Designing a minibinder against bacteriohemerythrin

The target is bacteriohemerythrin from Desulfovibrio mangrovi.

Target sequence: MPNIVWSDELSLGIEMIDSQHKMLIRLCNQLLIAIRHGKSHSELQKLFHELSEYTVVHFNDEEAFLHGMGYPRLKEHRVFHAKLKRDVREYQRRLFHHQEIEANEVLAFLKSWLIDHILAEDTRYARFHHREEHLAKQAADQNGNSDTSSPSA

Starting minibinder: RRRRRRLRQYAAFLGSIVRLLKEERSREMIREAKAAVRGLRLPGFSDDVRRLVDALDRAAKAKDKKSIERLLKEVRKAAEELMRKIRRELR

Every structure and outcome here comes from a computer prediction, and none has been measured in the lab.

What happens with K22→E, which swaps a positive charge for a negative one in the binder's first helix?

Result: The modelled interaction gets stronger, and this variant becomes the current lead. Neither the lysine nor the glutamate makes steady contact with the target, and the binder's I17 and L20 actually lose their packing against target M23. The contacts do not explain the gain.

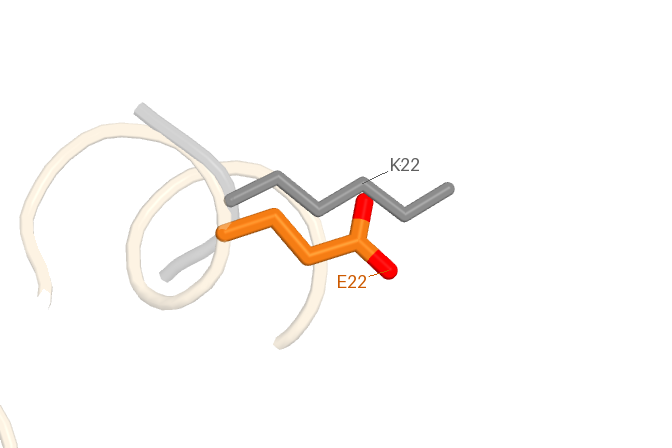
K22→E, with no target residue near enough to draw; close-ups show the old side chain in gray, the new one in orange and any target residues in blue. Throughout, dashed lines are the polar contacts of just the one model drawn; the text follows the consensus of the predictions, so the two can differ.

How does the current lead respond to E32→D in the second helix, together with L90→A in the fourth?

Result: The pair strengthens the modelled interaction, and both edits are carried forward. The binder's E32 forms salt bridges with target K22 and R26 and rests against that lysine. Aspartate, one carbon shorter, keeps all of this and also lies against R26, so it may fit this positive patch more snugly. Position 90 has no steady target contact before or after, but since the edits come together, neither can take the credit alone.

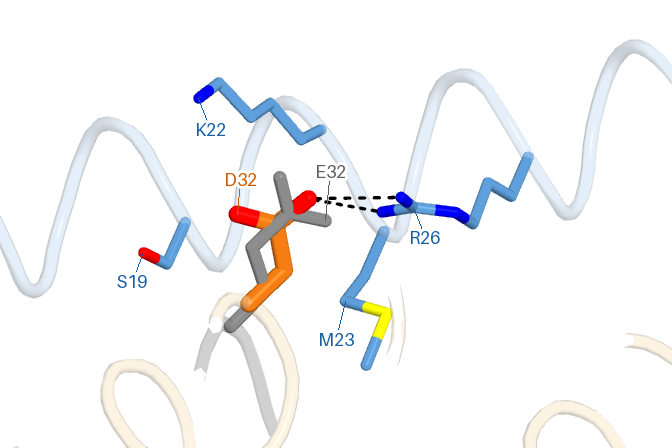
E32→D beside target S19, K22, M23 and R26.

What does A36→M, a longer hydrophobic side chain in the second helix, do?

Result: The modelled interaction gets much weaker, so A36 stays. The alanine sits close enough to the target for a backbone hydrogen bond with Q20. Methionine presses against target S19, Q20 and M23, but that bond disappears, and the binder's Q9 comes away from target V56. The extra bulk probably keeps the binder from settling as closely.

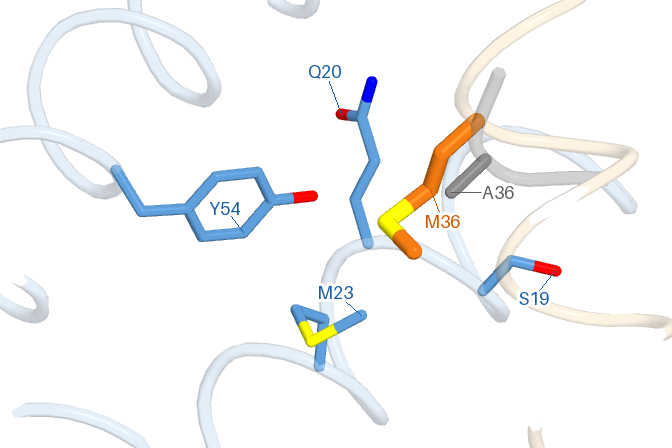
A36→M with target S19, Q20, M23 and Y54.

And A35→G, which removes the side chain next door?

Result: This variant has a stronger modelled interaction and takes over as the current lead. The binder's A35 lies against target E15, whereas glycine only grazes M16 and S19. Farther along, the binder's R41 gains a backbone hydrogen bond to target D61. Glycine usually costs a helix some stability, but here dropping the methyl group may let the helix and the following loop sit better on the target.

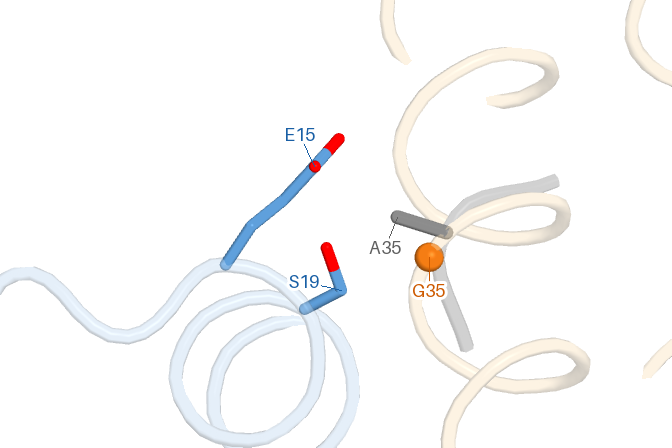
A35→G near target E15 and S19.

What comes of Q9→V, a polar-to-hydrophobic swap in the first helix?

Result: A large weakening of the modelled interaction leaves the current lead in place. The binder's Q9 hydrogen bonds to target E53 and rests on V56. Valine touches E53, V56 and V57 but cannot make that bond. Elsewhere, binder A12 meets target E53 and binder D32 meets target M23, while binder F13 leaves target Q20. The added packing seems a poor trade for a polar partner to the target's glutamate.

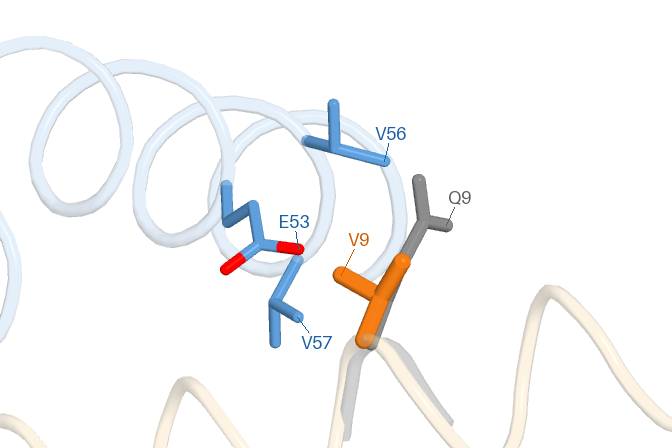
Q9→V with target E53, V56 and V57.

How do F13→L in the first helix and R41→V in the loop after the second fare together?

Result: The modelled interaction is about as strong as before, and neither edit is kept. The binder's F13 lies against target Q20, Y54 and V57, and leucine holds on to Y54 and V57, the hydrophobic part of that surface. V41 retains the arginine's backbone hydrogen bond to target D61 and its packing on D61 and A64, while binder Y10 also comes to rest on D61. A backbone bond does not require a particular side chain, which may be why the arginine can be replaced.

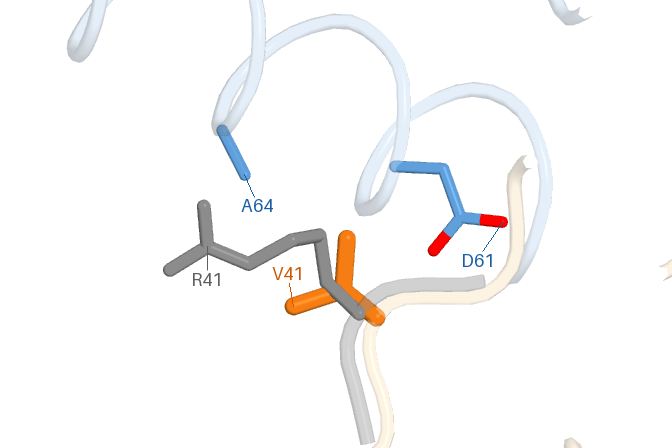
R41→V beside target D61 and A64.

What about V18→G in the first helix, combined with G39→V in the second?

Result: The modelled interaction weakens, and the pair is dropped. Binder position 18 has no steady target contact in either form. G39 only brushes target M16, Q20 and D61, and valine makes firmer contact with them. The binder's I17 gains target Y54, but its L20 loses target M23 and its R41 loses the backbone bond to D61. Valine may crowd the approach to D61, or the new glycine may loosen the first helix; this variant cannot separate the two.

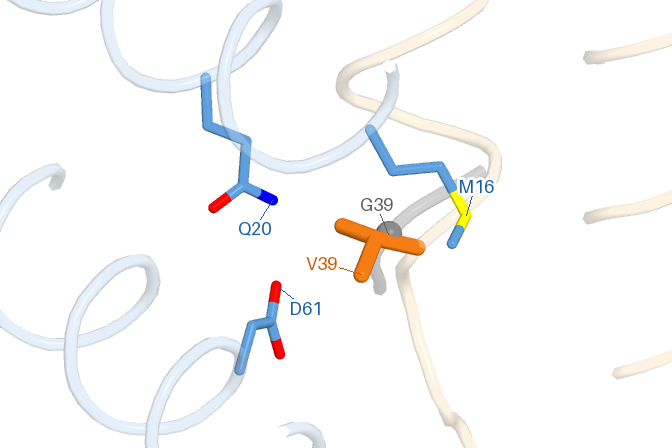
G39→V with target M16, Q20 and D61.

What is the effect of Y10→E, which puts an acid in place of an aromatic ring in the first helix?

Result: The strength of the modelled interaction hardly moves, and Y10 is retained. The tyrosine rests on target V57 and hydrogen bonds to D61. Glutamate keeps the V57 contact but gives up the bond and brings its negative charge close to that of D61. This would normally be unfavorable, so the contacts leave the even outcome unexplained.

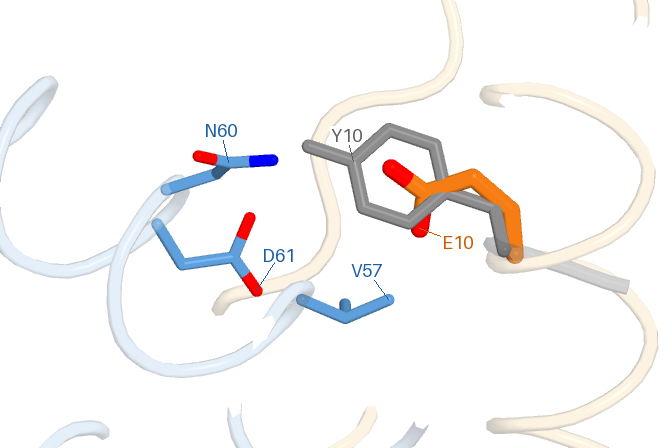
Y10→E near target V57, N60 and D61.

What follows from the neighboring edits E28→A and M29→L in the second helix?

Result: They leave the modelled interaction essentially level, so the current lead stands. Binder position 28 only skims target R26, whether glutamate or alanine. L29 lies against target M23 and R26 just as methionine does, and the binder's D32 shifts its packing from R26 to M23. Leucine appears able to do the same hydrophobic job here.

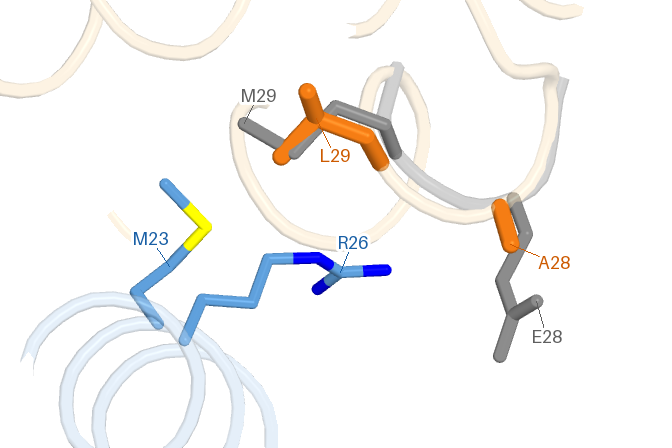
M29→L and E28→A with target M23 and R26.

How does R6→E, a charge reversal early in the first helix, play out?

Result: There is no real change in the modelled interaction, and the edit is not adopted. The binder's R6 makes only glancing contact with target N60, and glutamate has no steady partner. Binder A36 loses its packing on target S19 and binder R41 its backbone bond to D61, with little apparent cost. Position 6 seems too peripheral for its charge to matter much.

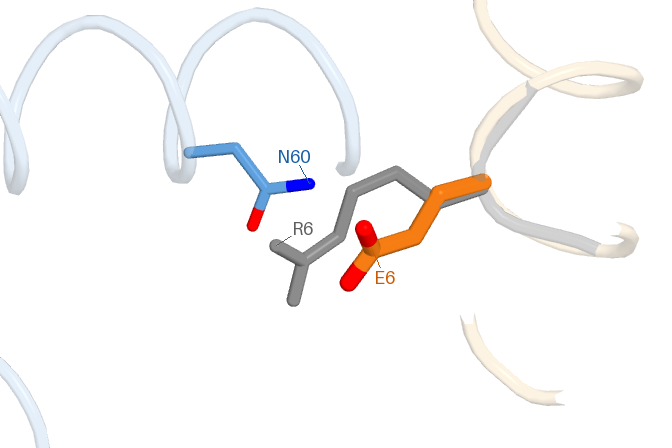
R6→E near target N60.

What does the smaller, uncharged side chain of R31→T do in the second helix?

Result: The modelled interaction holds roughly steady, and R31 remains. Arginine and threonine both just brush target S19, so the edit probably has little to gain or lose at the interface.

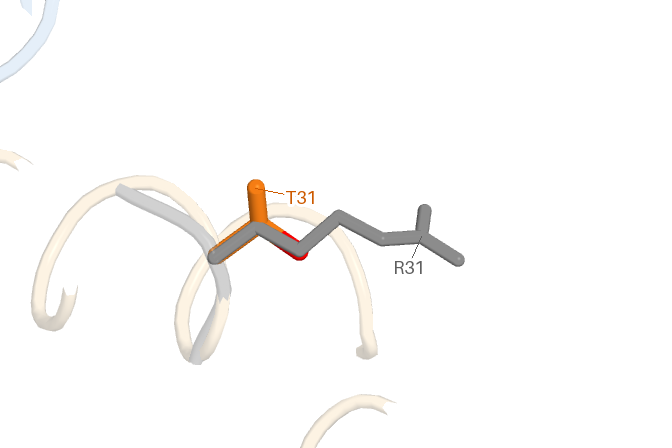
R31→T, with no target residue close enough to be drawn.

What happens when L40→K adds a positive charge to the loop after the second helix?

Result: The modelled interaction is neither clearly stronger nor clearly weaker, and L40 is kept. The leucine lightly touches target Q20, V57 and D61, while lysine lies against D61 and forms a salt bridge with it. However, the binder's Y10 and R41 lose their hydrogen bonds to that same aspartate, and its Q9 loses the bond to target E53. The new bridge may simply offset what is lost.

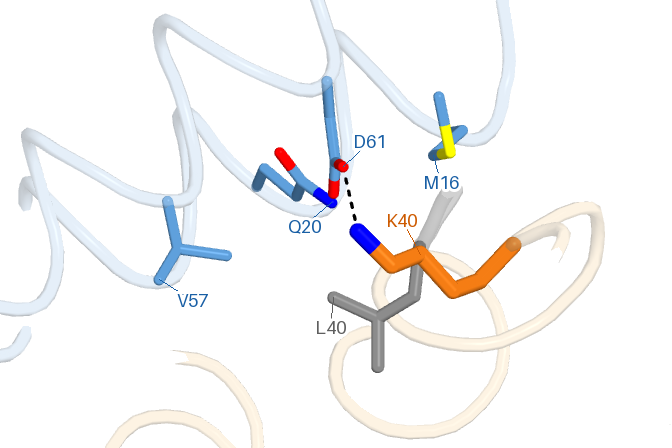
L40→K with target M16, Q20, V57 and D61.

How does the design take Q9→E in the first helix along with A36→L in the second?

Result: The modelled interaction becomes far weaker, and both edits are discarded. Binder E9 loses the hydrogen bond to target E53, a fellow acid, and only grazes V56, V57 and N60. Binder L36 reaches target M23 as well as S19 and Q20 but, like methionine, forfeits the backbone bond to Q20. The binder's F13 also lifts off target Q20 and V57, and its I17 off M23. Each edit echoes an earlier setback at the same position, so either or both could be responsible.

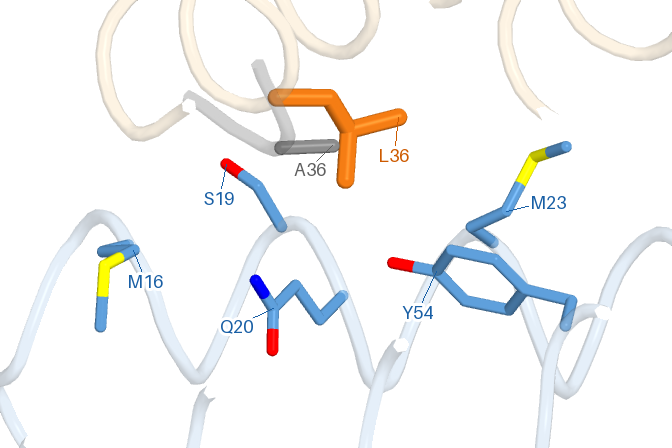
A36→L with target M16, S19, Q20, M23 and Y54.

What about E24→D in the loop after the first helix, paired with D32→F in the second?

Result: This variant's modelled interaction is much weaker, and the current lead is unchanged. In the lead, binder E24 forms a salt bridge with target R26, and binder D32 with both K22 and R26. The variant cannot be placed on the target with confidence, so its contacts are unknown. Putting a bulky, neutral ring against a positive patch is a plausible cause, though shortening E24 could contribute.

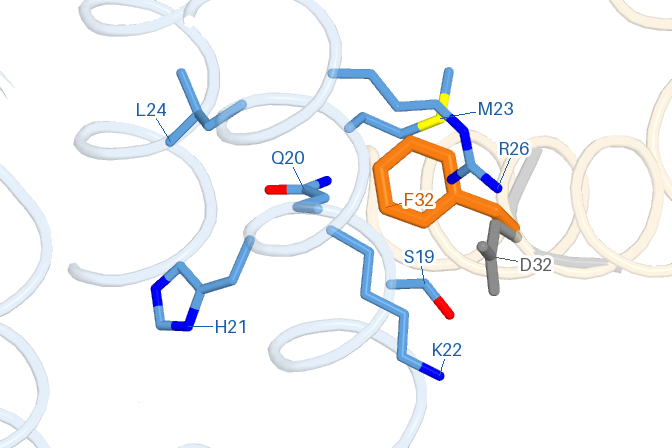
D32→F laid onto the earlier design's pose, with target S19, Q20, H21, K22, M23, L24 and R26.

What does A36→P do in the second helix?

Result: Proline greatly weakens the modelled interaction and is not carried forward. It touches target S19, Q20, M23 and Y54, but the alanine's backbone bond to Q20 is gone. Binder E24 gains packing on target R26, while binder F13 loses target Q20 and V57, and binder S16 loses its hydrogen bond to target E50. Proline can distort a helix, but methionine and leucine lose the Q20 bond too, suggesting that the shared problem is too little room.

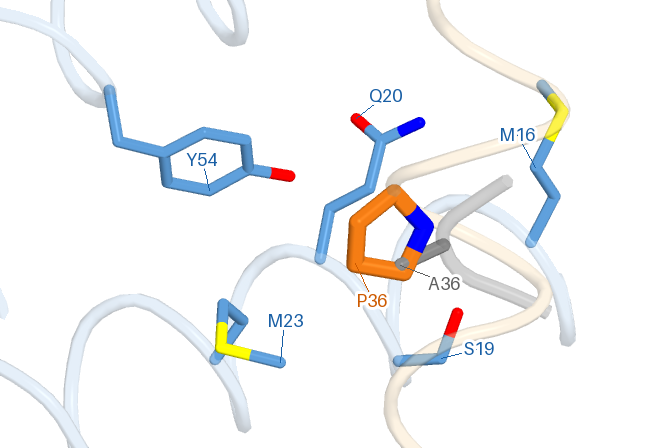
A36→P with target M16, S19, Q20, M23 and Y54.

How does A33→E, a larger, charged side chain in the second helix, turn out?

Result: The modelled interaction weakens sharply, so A33 stays. The alanine only just touches target M23, and with glutamate there is no reliable binding arrangement to inspect. One possibility is that the edit forces a charge into a tight, largely hydrophobic space.

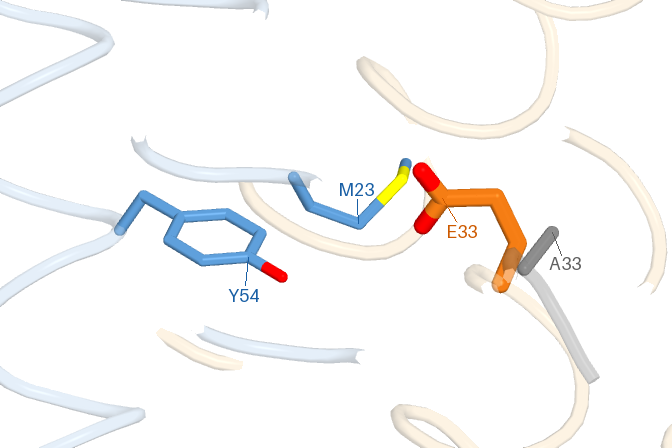
A33→E laid onto the earlier design's pose, with target M23 and Y54.

The best design overall carries K22→E, E32→D, A35→G and L90→A. Its modelled interaction is far stronger than that of the starting design, and its interface is predicted with confidence.

Final minibinder: RRRRRRLRQYAAFLGSIVRLLEEERSREMIRDAKGAVRGLRLPGFSDDVRRLVDALDRAAKAKDKKSIERLLKEVRKAAEELMRKIRREAR

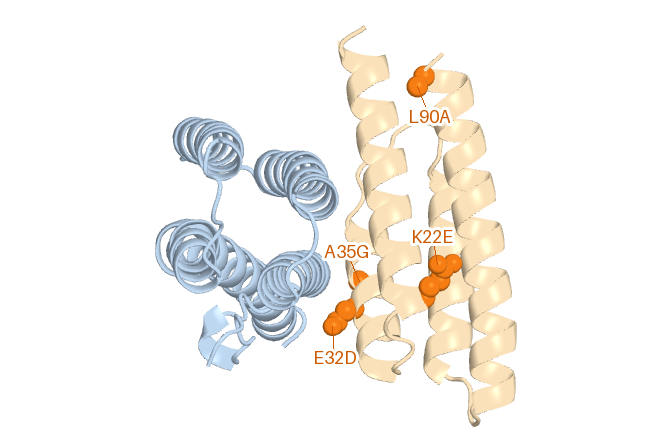
The whole final complex, with the target in pale blue, the binder in pale orange and the side chains that differ from the start as orange spheres.

For this target, the predictions favor a hydrophobic center bordered by well-matched polar groups. Binder F13, I17, L20 and M29 cover the surface formed by target M23, L27, Y54 and V57, and leucine appears acceptable at 13 and 29, each tried within a pair of edits. At the border, the favored residues are glutamine at binder position 9, bonding to target E53, and acids at 24 and 32, facing the target's K22 and R26 patch. Binder S16, R19 and E23 add polar contacts with target E50 and Q30, and binder R38 pairs with target E15, although these positions are never varied. Binder Y10 and R41 reach target D61, but their side chains seem replaceable, as do those at 6, 28, 31 and 40.

Where the second helix runs close to the target, the predictions favor small residues: alanine at 33, glycine at 35 and especially alanine at 36, with its backbone bond to target Q20. They argue against bulk or proline at 36, glutamate at 33 and valine at 9. Less certainly, because these come in paired edits, they also argue against an acid at 9, an aromatic ring at 32 and valine at 39. On this surface, a side chain that touches more of the target often goes with a weaker modelled interaction when an existing hydrogen bond is lost along the way.